Interviewer: The target is a cupin domain-containing protein from Actinomycetes, with this sequence: MHHPGYDIHHDPLFTTLQTMDLRALADRVDHPWHNQTLTRVGDVLIRLGVMQGEYHWHAHAGQDEFFLVLDGLFRIELDGADTVELRPWQGFTVPARMRHRPVAPVRSTVVMIERADVTPTGD

The starting binder is an antibody Fv: VH: EVQLAESGGGLVQPGGSLRLSCAASGFTVSNRAIHWVRQVTGNGLEWVSTINQEDTKYYSDSVKGRFTVSRENAKNALFLQINGLRAGDTAVYYCARFFFKVNGWGILWGRGTLVTVSS VL: DIQMTQSPSSLSASLGDRVTITCRASQTIGNVLNWYQQKPGKAPKLLIYGASNLQIGVPSRFSGSGSGTDFTLTISSLQPEDFATYYCQQLMSLPLWTFGQGTRLEIK

Predicted structure:
């Protein structure tokens, strides 16, 4: 089943000294695959995902990506290992360069944490 | 009880063929990656082949073109067709499943099946 | 391809000795490395995962350290059941696996 696309928002929604209510933000999402950068902490971005369906296979050349499930059921497919299944309050970090595919069989709310920038010096 | 069990090994002449099987019990092989690893007697472990969750097949350079891995979901098993066998293919053949779990990593090995290529 | 070089290839030691086995990757693998113990006629047994994490049920005399390209398995006080062959394995290039050549540990 193909989604019409991803709804990805790269600019932080909050600055320092602002309270954020992730449940309220997640409840207002009306797209099947939503990803919103919440805030920046030093060189790290914190992002909110509200997702149902399947993402594409990908890898991040220079950054680890941490996933923390707040609600629903979230899977991380890895090439050559059993699929990682995360329930609420469970987290998992995919290291840089490792291919993976996020899958949310039911509507899921996920926090993602990753470095804000990677400037490769070349292939 | 979760297990992998290999069978189909035996004595074969150079240039011959065998079909190795890897039967799973306690879990299903559909949409799972399974690896084949071999070990020459008294020597190290060598990765041979992988069939991944989407039936993409990977082979080491030493077996590429001669070995074919496949999955039969109805039998809950994987197979490794090994052709053009050489003395260097003499080994115990294992299948294995790798996974990440809460508080650790895990690997499930079969017991192995011996292939002997006699000249 | 990532190559794993393990040393020594064999080692003789006495009970109670501290034993160190090393493994070097041809390029960085972060900490995505396992250590296995294998006894004759048996499949390998996972000892250490992720370079330094002790597998459940493995005695605390086993430890792992290192990251990047250089890794060490240490047995702090050798016991009779530790005589076996030890392998490192990288998993950064999944689905490919790469093993070190092995270290045979023998009683002196």
């Amino acid at each position: 089943m193909h989604h019409p696309g991803y709804d990805i928002h790269h600019d932080p929604l909050f600055t320092t000294l602002q309270t954020m209510d992730l449940r309220a933000l997640a409840d207002r999402v009306d797209h099947p695959w939503h990803n919103q950068t919440l805030t920046r902490v030093g060189d790290v971005l914190i992002r909110l995902g509200v997702m149902q369906g399947e993402y594409h296979w990908h890898a991040h050349a220079g950054q680890d990506e941490f996933f923390l499930v707040l609600d629903g059921l979230f899977r991380i497919e890895l090439d050559g290992a059993d699929t990682v299944e995360l329930r609420p309050w469970q987290g998992f970090t995919v290291p840089a360069r490792m291919r993976h595919r996020p899958v949310a069989p039911v509507r899921s709310t996920v926090v993602m944490i990753e470095r804000a920038d990677v400037t490769p010096t070349g292939d | 009880e979760v297990q992998l069990a290999e069978s189909g090994g035996g004595l074969v002449q150079p240039g011959g063929s065998l079909r190795l099987s890897c039967a799973a019990s306690g879990f299903t092989v559909s949409n799972r990656a399974i690896h084949w690893v071999r070990q020459v007697t008294g020597n190290g472990l060598e990765w041979v082949s992988t069939i991944n969750q989407e039936d993409t097949k990977y082979y080491s350079d030493s077996v590429k073109g001669r070995f074919t891995v496949s999955r039969e979901n109805a039998k809950n098993a994987l197979f490794l067709q090994i052709n053009g066998l050489r003395a260097g293919d003499t080994a115990v053949y294992y299948c294995a499943r790798f996974f990440f779990k809460v508080n650790g990593w895990g690997i499930l090995w079969g017991r192995g099946t011996l292939v002997t290529v006699s000249s | 391809d990532i190559q794993m070089t393990q040393s020594p290839s064999s080692l003789s030691a006495s009970l109670g000795d501290r034993v160190t086995i090393t493994c070097r990757a041809s390029q960085t693998i972060g900490n995505v490395l396992n250590w296995y113990q294998q006894k004759p006629g048996k499949a390998p047994k996972l000892l250490i995962y992720g370079a330094s994490n002790l597998q459940i049920g493995v005695p605390s005399r086993f430890s792992g350290s290192g990251s990047g390209t250089d890794f060490t398995l240490t047995i702090s006080s050798l016991q009779p059941e530790d005589f076996a062959t030890y392998y490192c394995q990288q998993l950064m290039s999944l689905p490919l696996w790469t093993f070190g050549q092995g270290t045979r540990l023998e009683i002196k």

Where do they meet?

Designer: Mainly at a target loop running L78, D79, G80, A81, D82, with further contacts at target R97 and M98. Binder residues carry HC or LC for heavy or light chain, numbered sequentially along each. The structures and binding changes all come from computer prediction, not laboratory measurement.

Interviewer: The first step is HC F98L/LC V32M. HC F98 rests on target A81 and shares a backbone hydrogen bond with target D82, while LC V32 grazes target M98. True or false: the pair would favor binding.

Designer: True, as predicted, and it becomes the incumbent, the best design so far and the basis for the next step. HC L98 keeps both contacts, and LC M32 settles against target P95. HC E54 gains contact with target W57 and a salt bridge to target R99, while LC T28 loses its backbone hydrogen bond to target R97. Methionine's reach may help, but neither mutation can be credited alone.

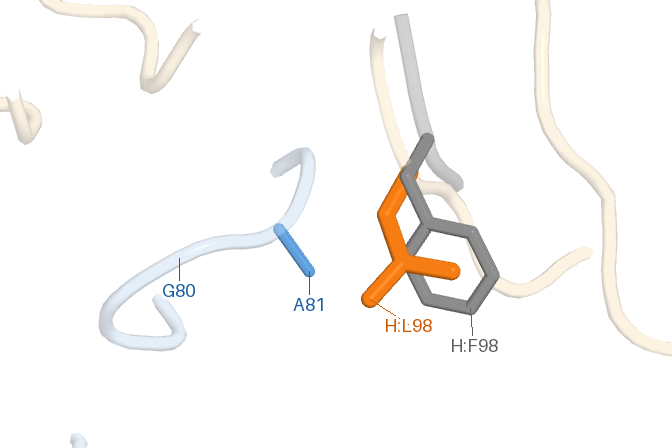
HC F98L, with the old side chain gray, the new one orange, and target G80 and A81 blue. These views use one predicted model apiece and draw its polar contacts as dashes; the discussion ignores those that don't recur across predictions.

Interviewer: HC N52, in CDR-H2, hydrogen-bonds to target D79. Does HC N52R strengthen the binder's hold?

Designer: No, predicted binding gets much weaker. Arginine forms a salt bridge with target D79 but sits near the positive target R99, which loses its bridge to HC E54. HC Q53 also loses a hydrogen bond to target G80. The new ion pair probably costs more in crowding and repulsion than it returns.

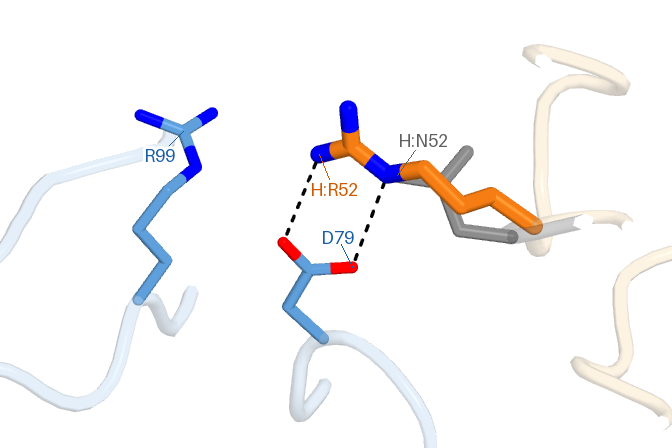
HC N52R beside target D79 and R99.

Interviewer: HC L98, in CDR-H3, touches target A81 and bonds to the backbone of target D82. Should HC L98K be considered a gain-of-binding variant?

Designer: No, it is predicted to lose binding heavily. No reliable bound arrangement emerges, so there are no contacts to read. Leucine and phenylalanine both fit here, which suggests that lysine puts a charge somewhere poorly solvated.

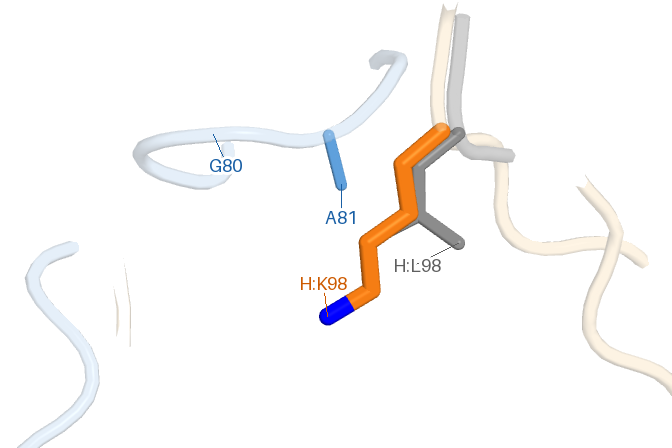
HC L98K with target G80 and A81.

Interviewer: Back to HC N52 and its hydrogen bond to target D79. Sort HC N52Y into one of three bins: stronger binder, weaker binder, or no change.

Designer: A far weaker binder in the prediction, with no trustworthy placement on the target. Since arginine and tyrosine both fare badly, I infer that this position needs a compact side chain.

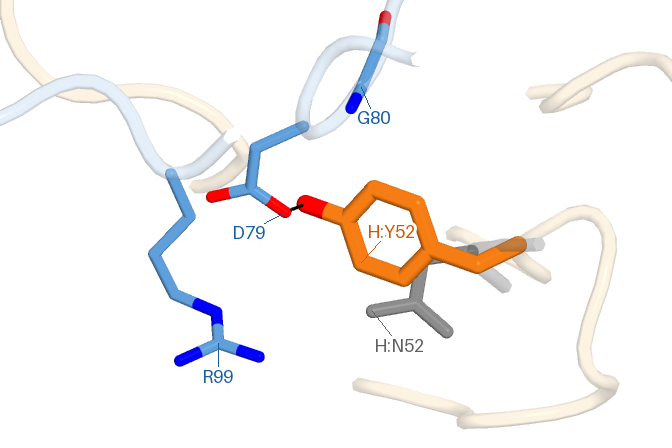
HC N52Y near target D79, G80 and R99.

Interviewer: HC Q53 hydrogen-bonds to the target backbone at L78, G80 and A81. Would you expect HC Q53L to help the binder engage?

Designer: Yes, it is expected to help, and it joins the incumbent. Leucine gives up those bonds and lies against target W57 and E77. HC E54 switches its salt bridge from target R99 to R101, though it also nears the like-charged target E77, and HC R32 packs against target D82. Covering tryptophan with a nonpolar group may be worth more than hydrogen bonds that water can also supply.

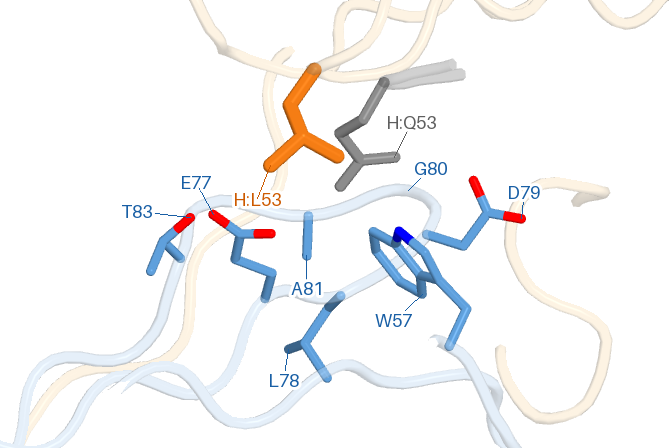
HC Q53L with target W57, E77 and the loop from L78 to A81.

Interviewer: HC A33, in CDR-H1, sits against target G80. True or false: relative to the incumbent, HC A33T would favor binding.

Designer: False; it is computed to disfavor binding. Threonine still touches target G80, and HC F100 picks up target V84, but the LC T28 bond to target R97, present again in the incumbent, disappears. A branched side chain may be too wide for so close an approach to the loop.

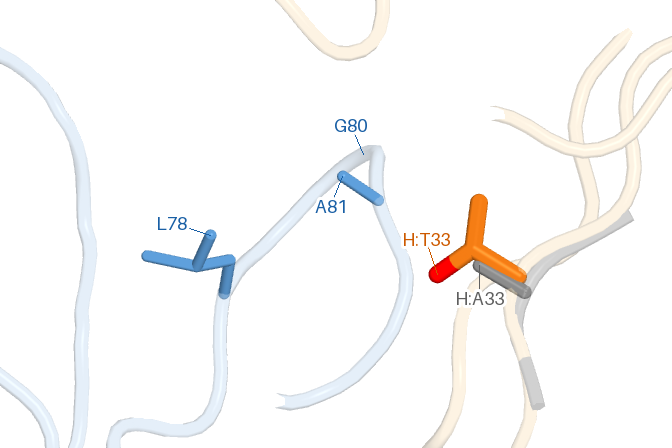
HC A33T beside target L78, G80 and A81.

Interviewer: At that same contact with target G80, does HC A33Y strengthen the hold?

Designer: No, modelled binding gets much weaker, and the complex has no dependable geometry. The decline from alanine to threonine to tyrosine follows size, pointing to a lack of room.

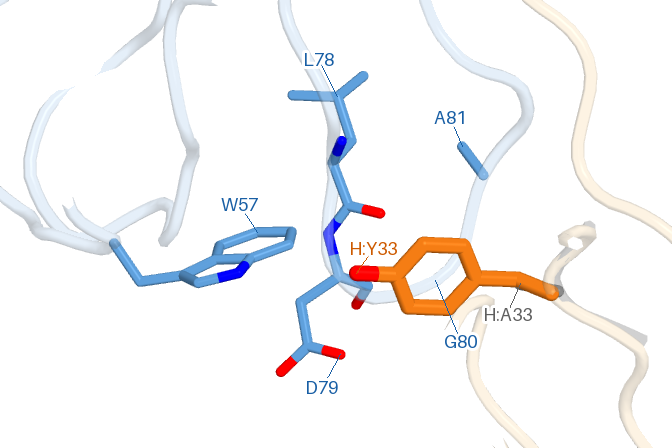
HC A33Y laid onto the earlier design's pose, with target W57 and L78 through A81.

Interviewer: LC Q27, in CDR-L1, hydrogen-bonds to target R97. Is LC Q27S a gain-of-binding variant?

Designer: No, predicted binding is about neutral, so the incumbent stays. Serine makes no lasting target contact, while HC F100 gains target V84. The glutamine's bond seems to contribute little, as is common for polar contacts open to water.

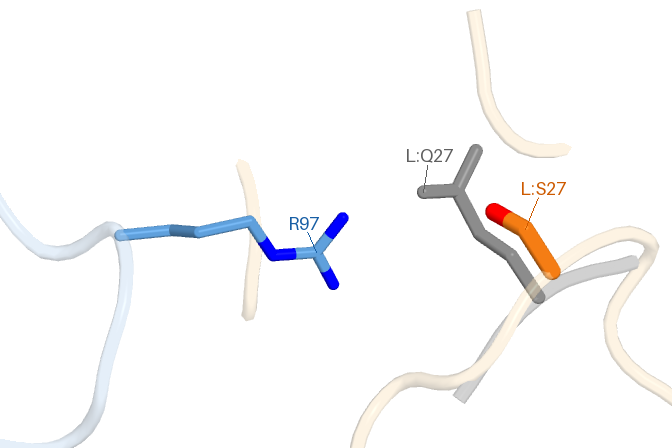
LC Q27S with target R97.

Interviewer: HC Y58, in CDR-H2, hydrogen-bonds to target D79. Where does HC Y58H belong: stronger, weaker, or no change?

Designer: Weaker, by prediction. Histidine only brushes target D79. It can donate a hydrogen bond, but is probably too short to reach where the tyrosine hydroxyl does.

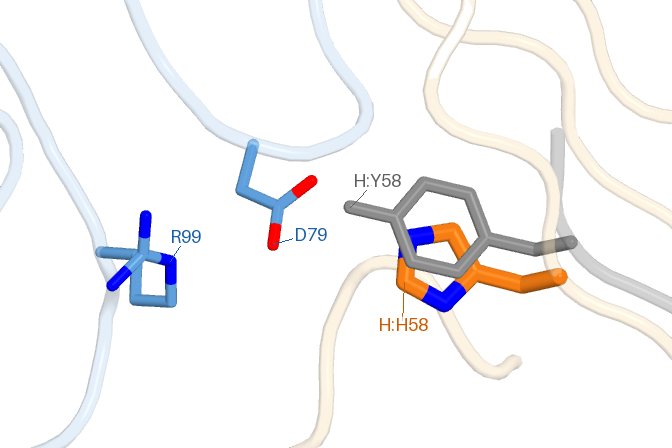
HC Y58H near target D79 and R99.

Interviewer: HC L53 lies against target W57 and E77, and LC L94, in CDR-L3, against target M98. Would you expect HC L53Q/LC L94F to help engagement?

Designer: No, it is expected to hinder it. HC Q53 recovers its bonds to the target backbone, and LC F94 spreads across target D79, G80, A81 and M98. However, HC E54 loses its bridge to target R101, and LC Q27 and LC T28 lose their bonds to target R97. Undoing the helpful leucine plausibly explains the decline, and the phenylalanine's own effect remains unknown.

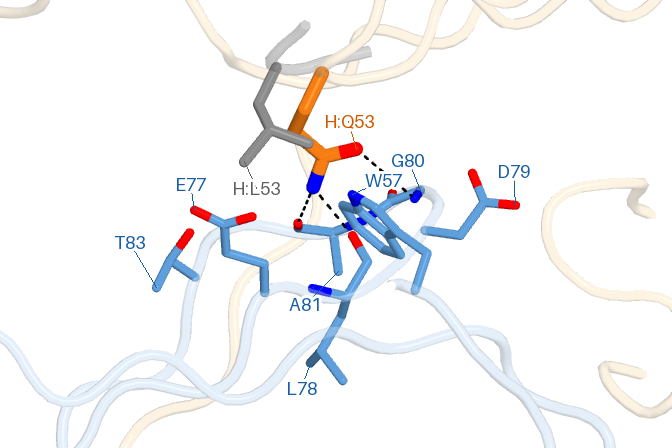
HC L53Q with target W57, E77 and the loop from L78 to A81.

Interviewer: In the incumbent, LC M32 of CDR-L1 touches target P95 and M98. True or false: LC M32E would favor binding.

Designer: False; it strongly disfavors binding in the prediction. Glutamate keeps contact with target P95 but loses target M98. The likely cost is stripping water from a carboxylate beside nonpolar side chains that cannot compensate.

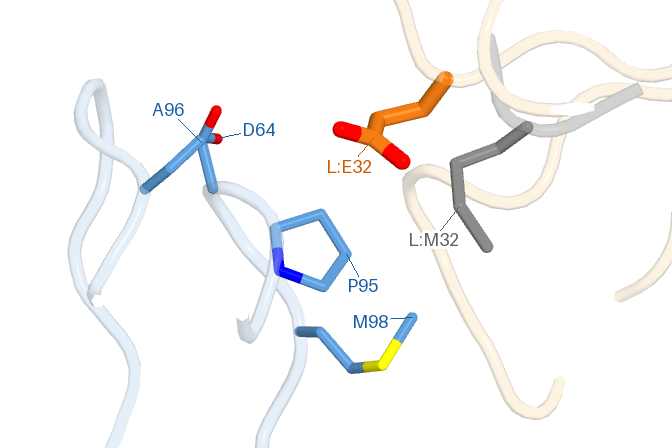
LC M32E among target D64, P95, A96 and M98.

Interviewer: HC R97, in CDR-H3, lies against target D82 and forms a salt bridge with it. Does HC R97K tighten the hold?

Designer: No, computed binding gets weaker, although lysine keeps both interactions. HC F100 gains target V84, but HC R32 loses its packing against target D82, and LC Q27 its bond to target R97. Arginine's flat, multi-donor head may organize this region in a way that charge alone cannot.

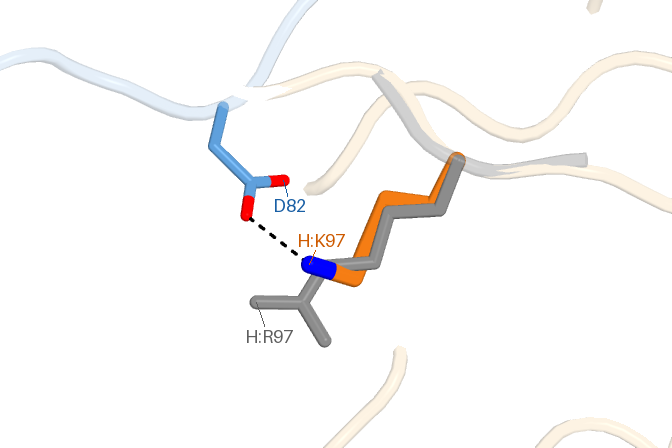
HC R97K beside target D82.

Interviewer: HC F100, also in CDR-H3, nestles against target L78, A81 and F92. Should HC F100H count as gaining binding?

Designer: No, the predicted loss is large. Histidine touches only target V84, while HC W105 moves onto target L78, A81 and V84. HC R32 again loses its packing against target D82, and LC Q27 its hydrogen bond. A smaller, polar ring seems a poor match for this hydrophobic patch, even with tryptophan covering part of it.

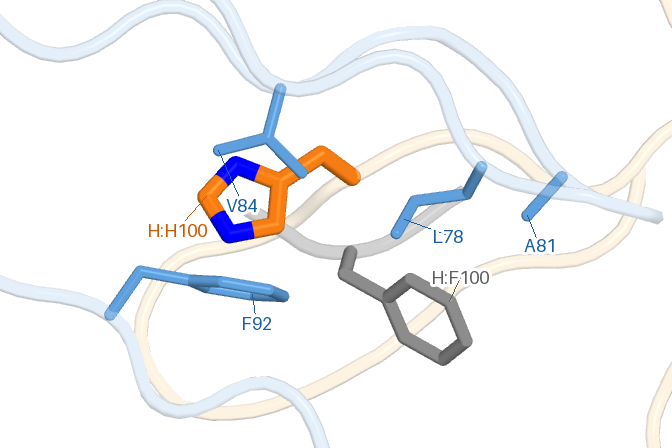
HC F100H with target L78, A81, V84 and F92.

Interviewer: LC M32 contacts target P95 and M98, and LC M92, in CDR-L3, leans on target R97. Sort LC M32V/M92N: stronger, weaker, or no change.

Designer: Essentially no predicted change, so the incumbent keeps both methionines. LC V32 touches target P95, and LC N92 hydrogen-bonds to the backbone of target A96. LC L94 gains target G80, while LC Q27 loses its bond to target R97. Both mutations may be harmless, or their effects may cancel.

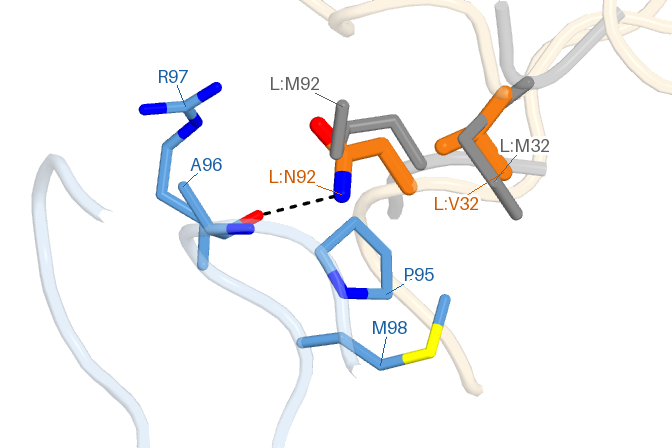
LC M32V/M92N with target P95, A96, R97 and M98.

Interviewer: HC L53 covers target W57 and E77, and HC L98 meets target A81 and the backbone of target D82. Would you expect HC L53F/L98F to aid engagement?

Designer: No, it is predicted to hinder it severely, leaving no credible docked structure. The starting design accommodates HC F98, so I suspect the bulk of HC F53, though this pair cannot establish that.

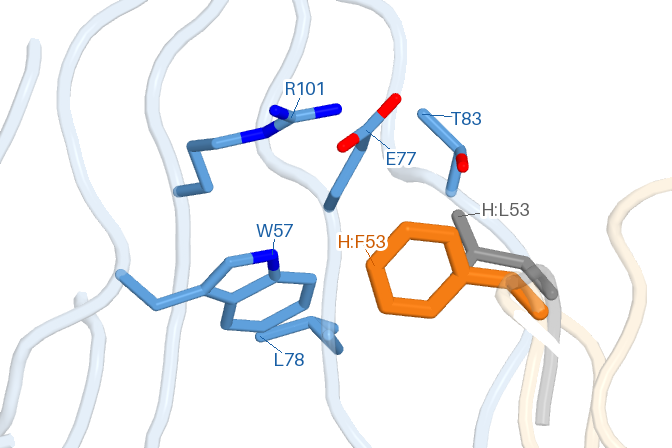
HC L53F near target W57, E77, L78, T83 and R101.

Interviewer: HC R32, in CDR-H1, presses against target D82 and makes a salt bridge with it. True or false: HC R32H would favor binding.

Designer: False; modelled binding falls sharply. Histidine offers target D82 just a hydrogen bond. HC L53 also loses contact with target E77, and LC M92 with target R97. Shorter and mostly neutral, histidine probably lacks the reach and charge that this aspartate needs.

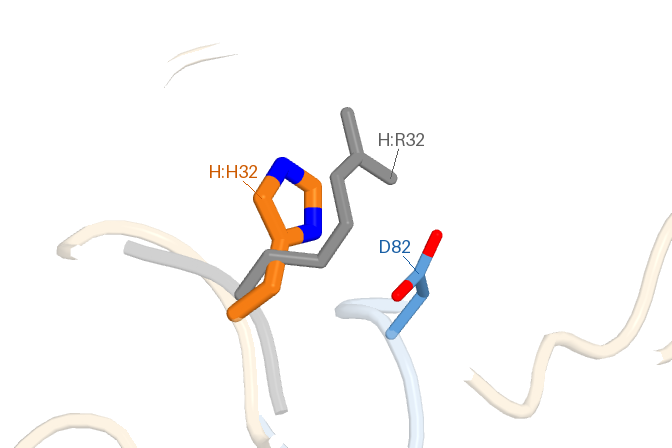
HC R32H beside target D82.

Interviewer: LC P95, in CDR-L3, rests on target D79. Does LC P95A strengthen the binder's hold?

Designer: Yes, it strengthens predicted binding and enters the incumbent. Alanine keeps the contact with target D79, neighboring LC L94 adds target L78 and G80, and HC F100 adds target V84. Removing proline's ring may let CDR-L3 settle more closely. The target V84 contact is unlikely to be the whole explanation, since it also appears in variants that fare worse.

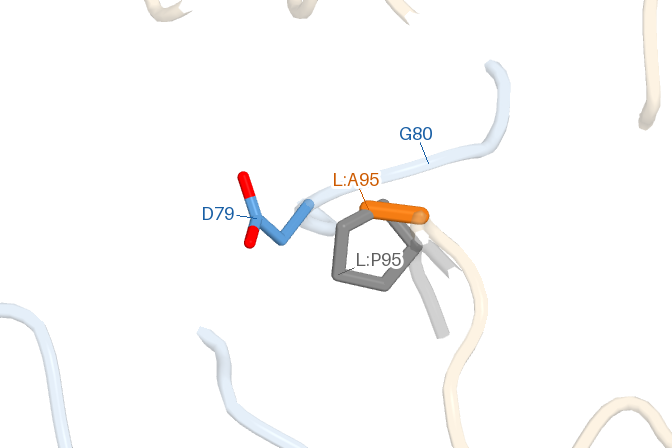
LC P95A with target D79 and G80.

Interviewer: Which design comes out best overall?

Designer: The one carrying HC Q53L/F98L and LC V32M/P95A. It is predicted to bind far better than the start, with a confidently modelled interface. Its sequence is: VH: EVQLAESGGGLVQPGGSLRLSCAASGFTVSNRAIHWVRQVTGNGLEWVSTINLEDTKYYSDSVKGRFTVSRENAKNALFLQINGLRAGDTAVYYCARLFFKVNGWGILWGRGTLVTVSS VL: DIQMTQSPSSLSASLGDRVTITCRASQTIGNMLNWYQQKPGKAPKLLIYGASNLQIGVPSRFSGSGSGTDFTLTISSLQPEDFATYYCQQLMSLALWTFGQGTRLEIK

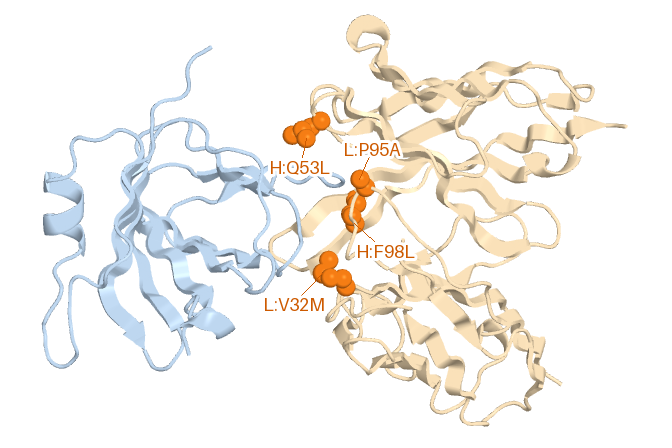
The whole final complex, with the target pale blue, the binder pale orange, and side chains that differ from the start as orange spheres.

Interviewer: What does this target want from a binder?

Designer: The predictions favor a close fit around its loop from L78 to D82, with different partners for the two aspartates. Target D82 suits arginines at HC 32 and HC 97. Target D79 suits neutral hydrogen-bond donors, a compact asparagine at HC 52 and a long tyrosine at HC 58. Between them, target G80 is best met by a small alanine at HC 33.

Around that core, they favor nonpolar side chains: phenylalanine at HC 100 for the patch around target L78 and F92, leucine at HC 53 against target W57, and alanine over proline at LC 95. HC 98 and LC 32 also do well with hydrophobic residues, while LC 27 appears more forgiving.

They argue against bulk at HC 33 and HC 52, and possibly HC 53, against lysine at HC 98 or glutamate at LC 32, and against histidine as a stand-in for HC R32, HC Y58 or HC F100.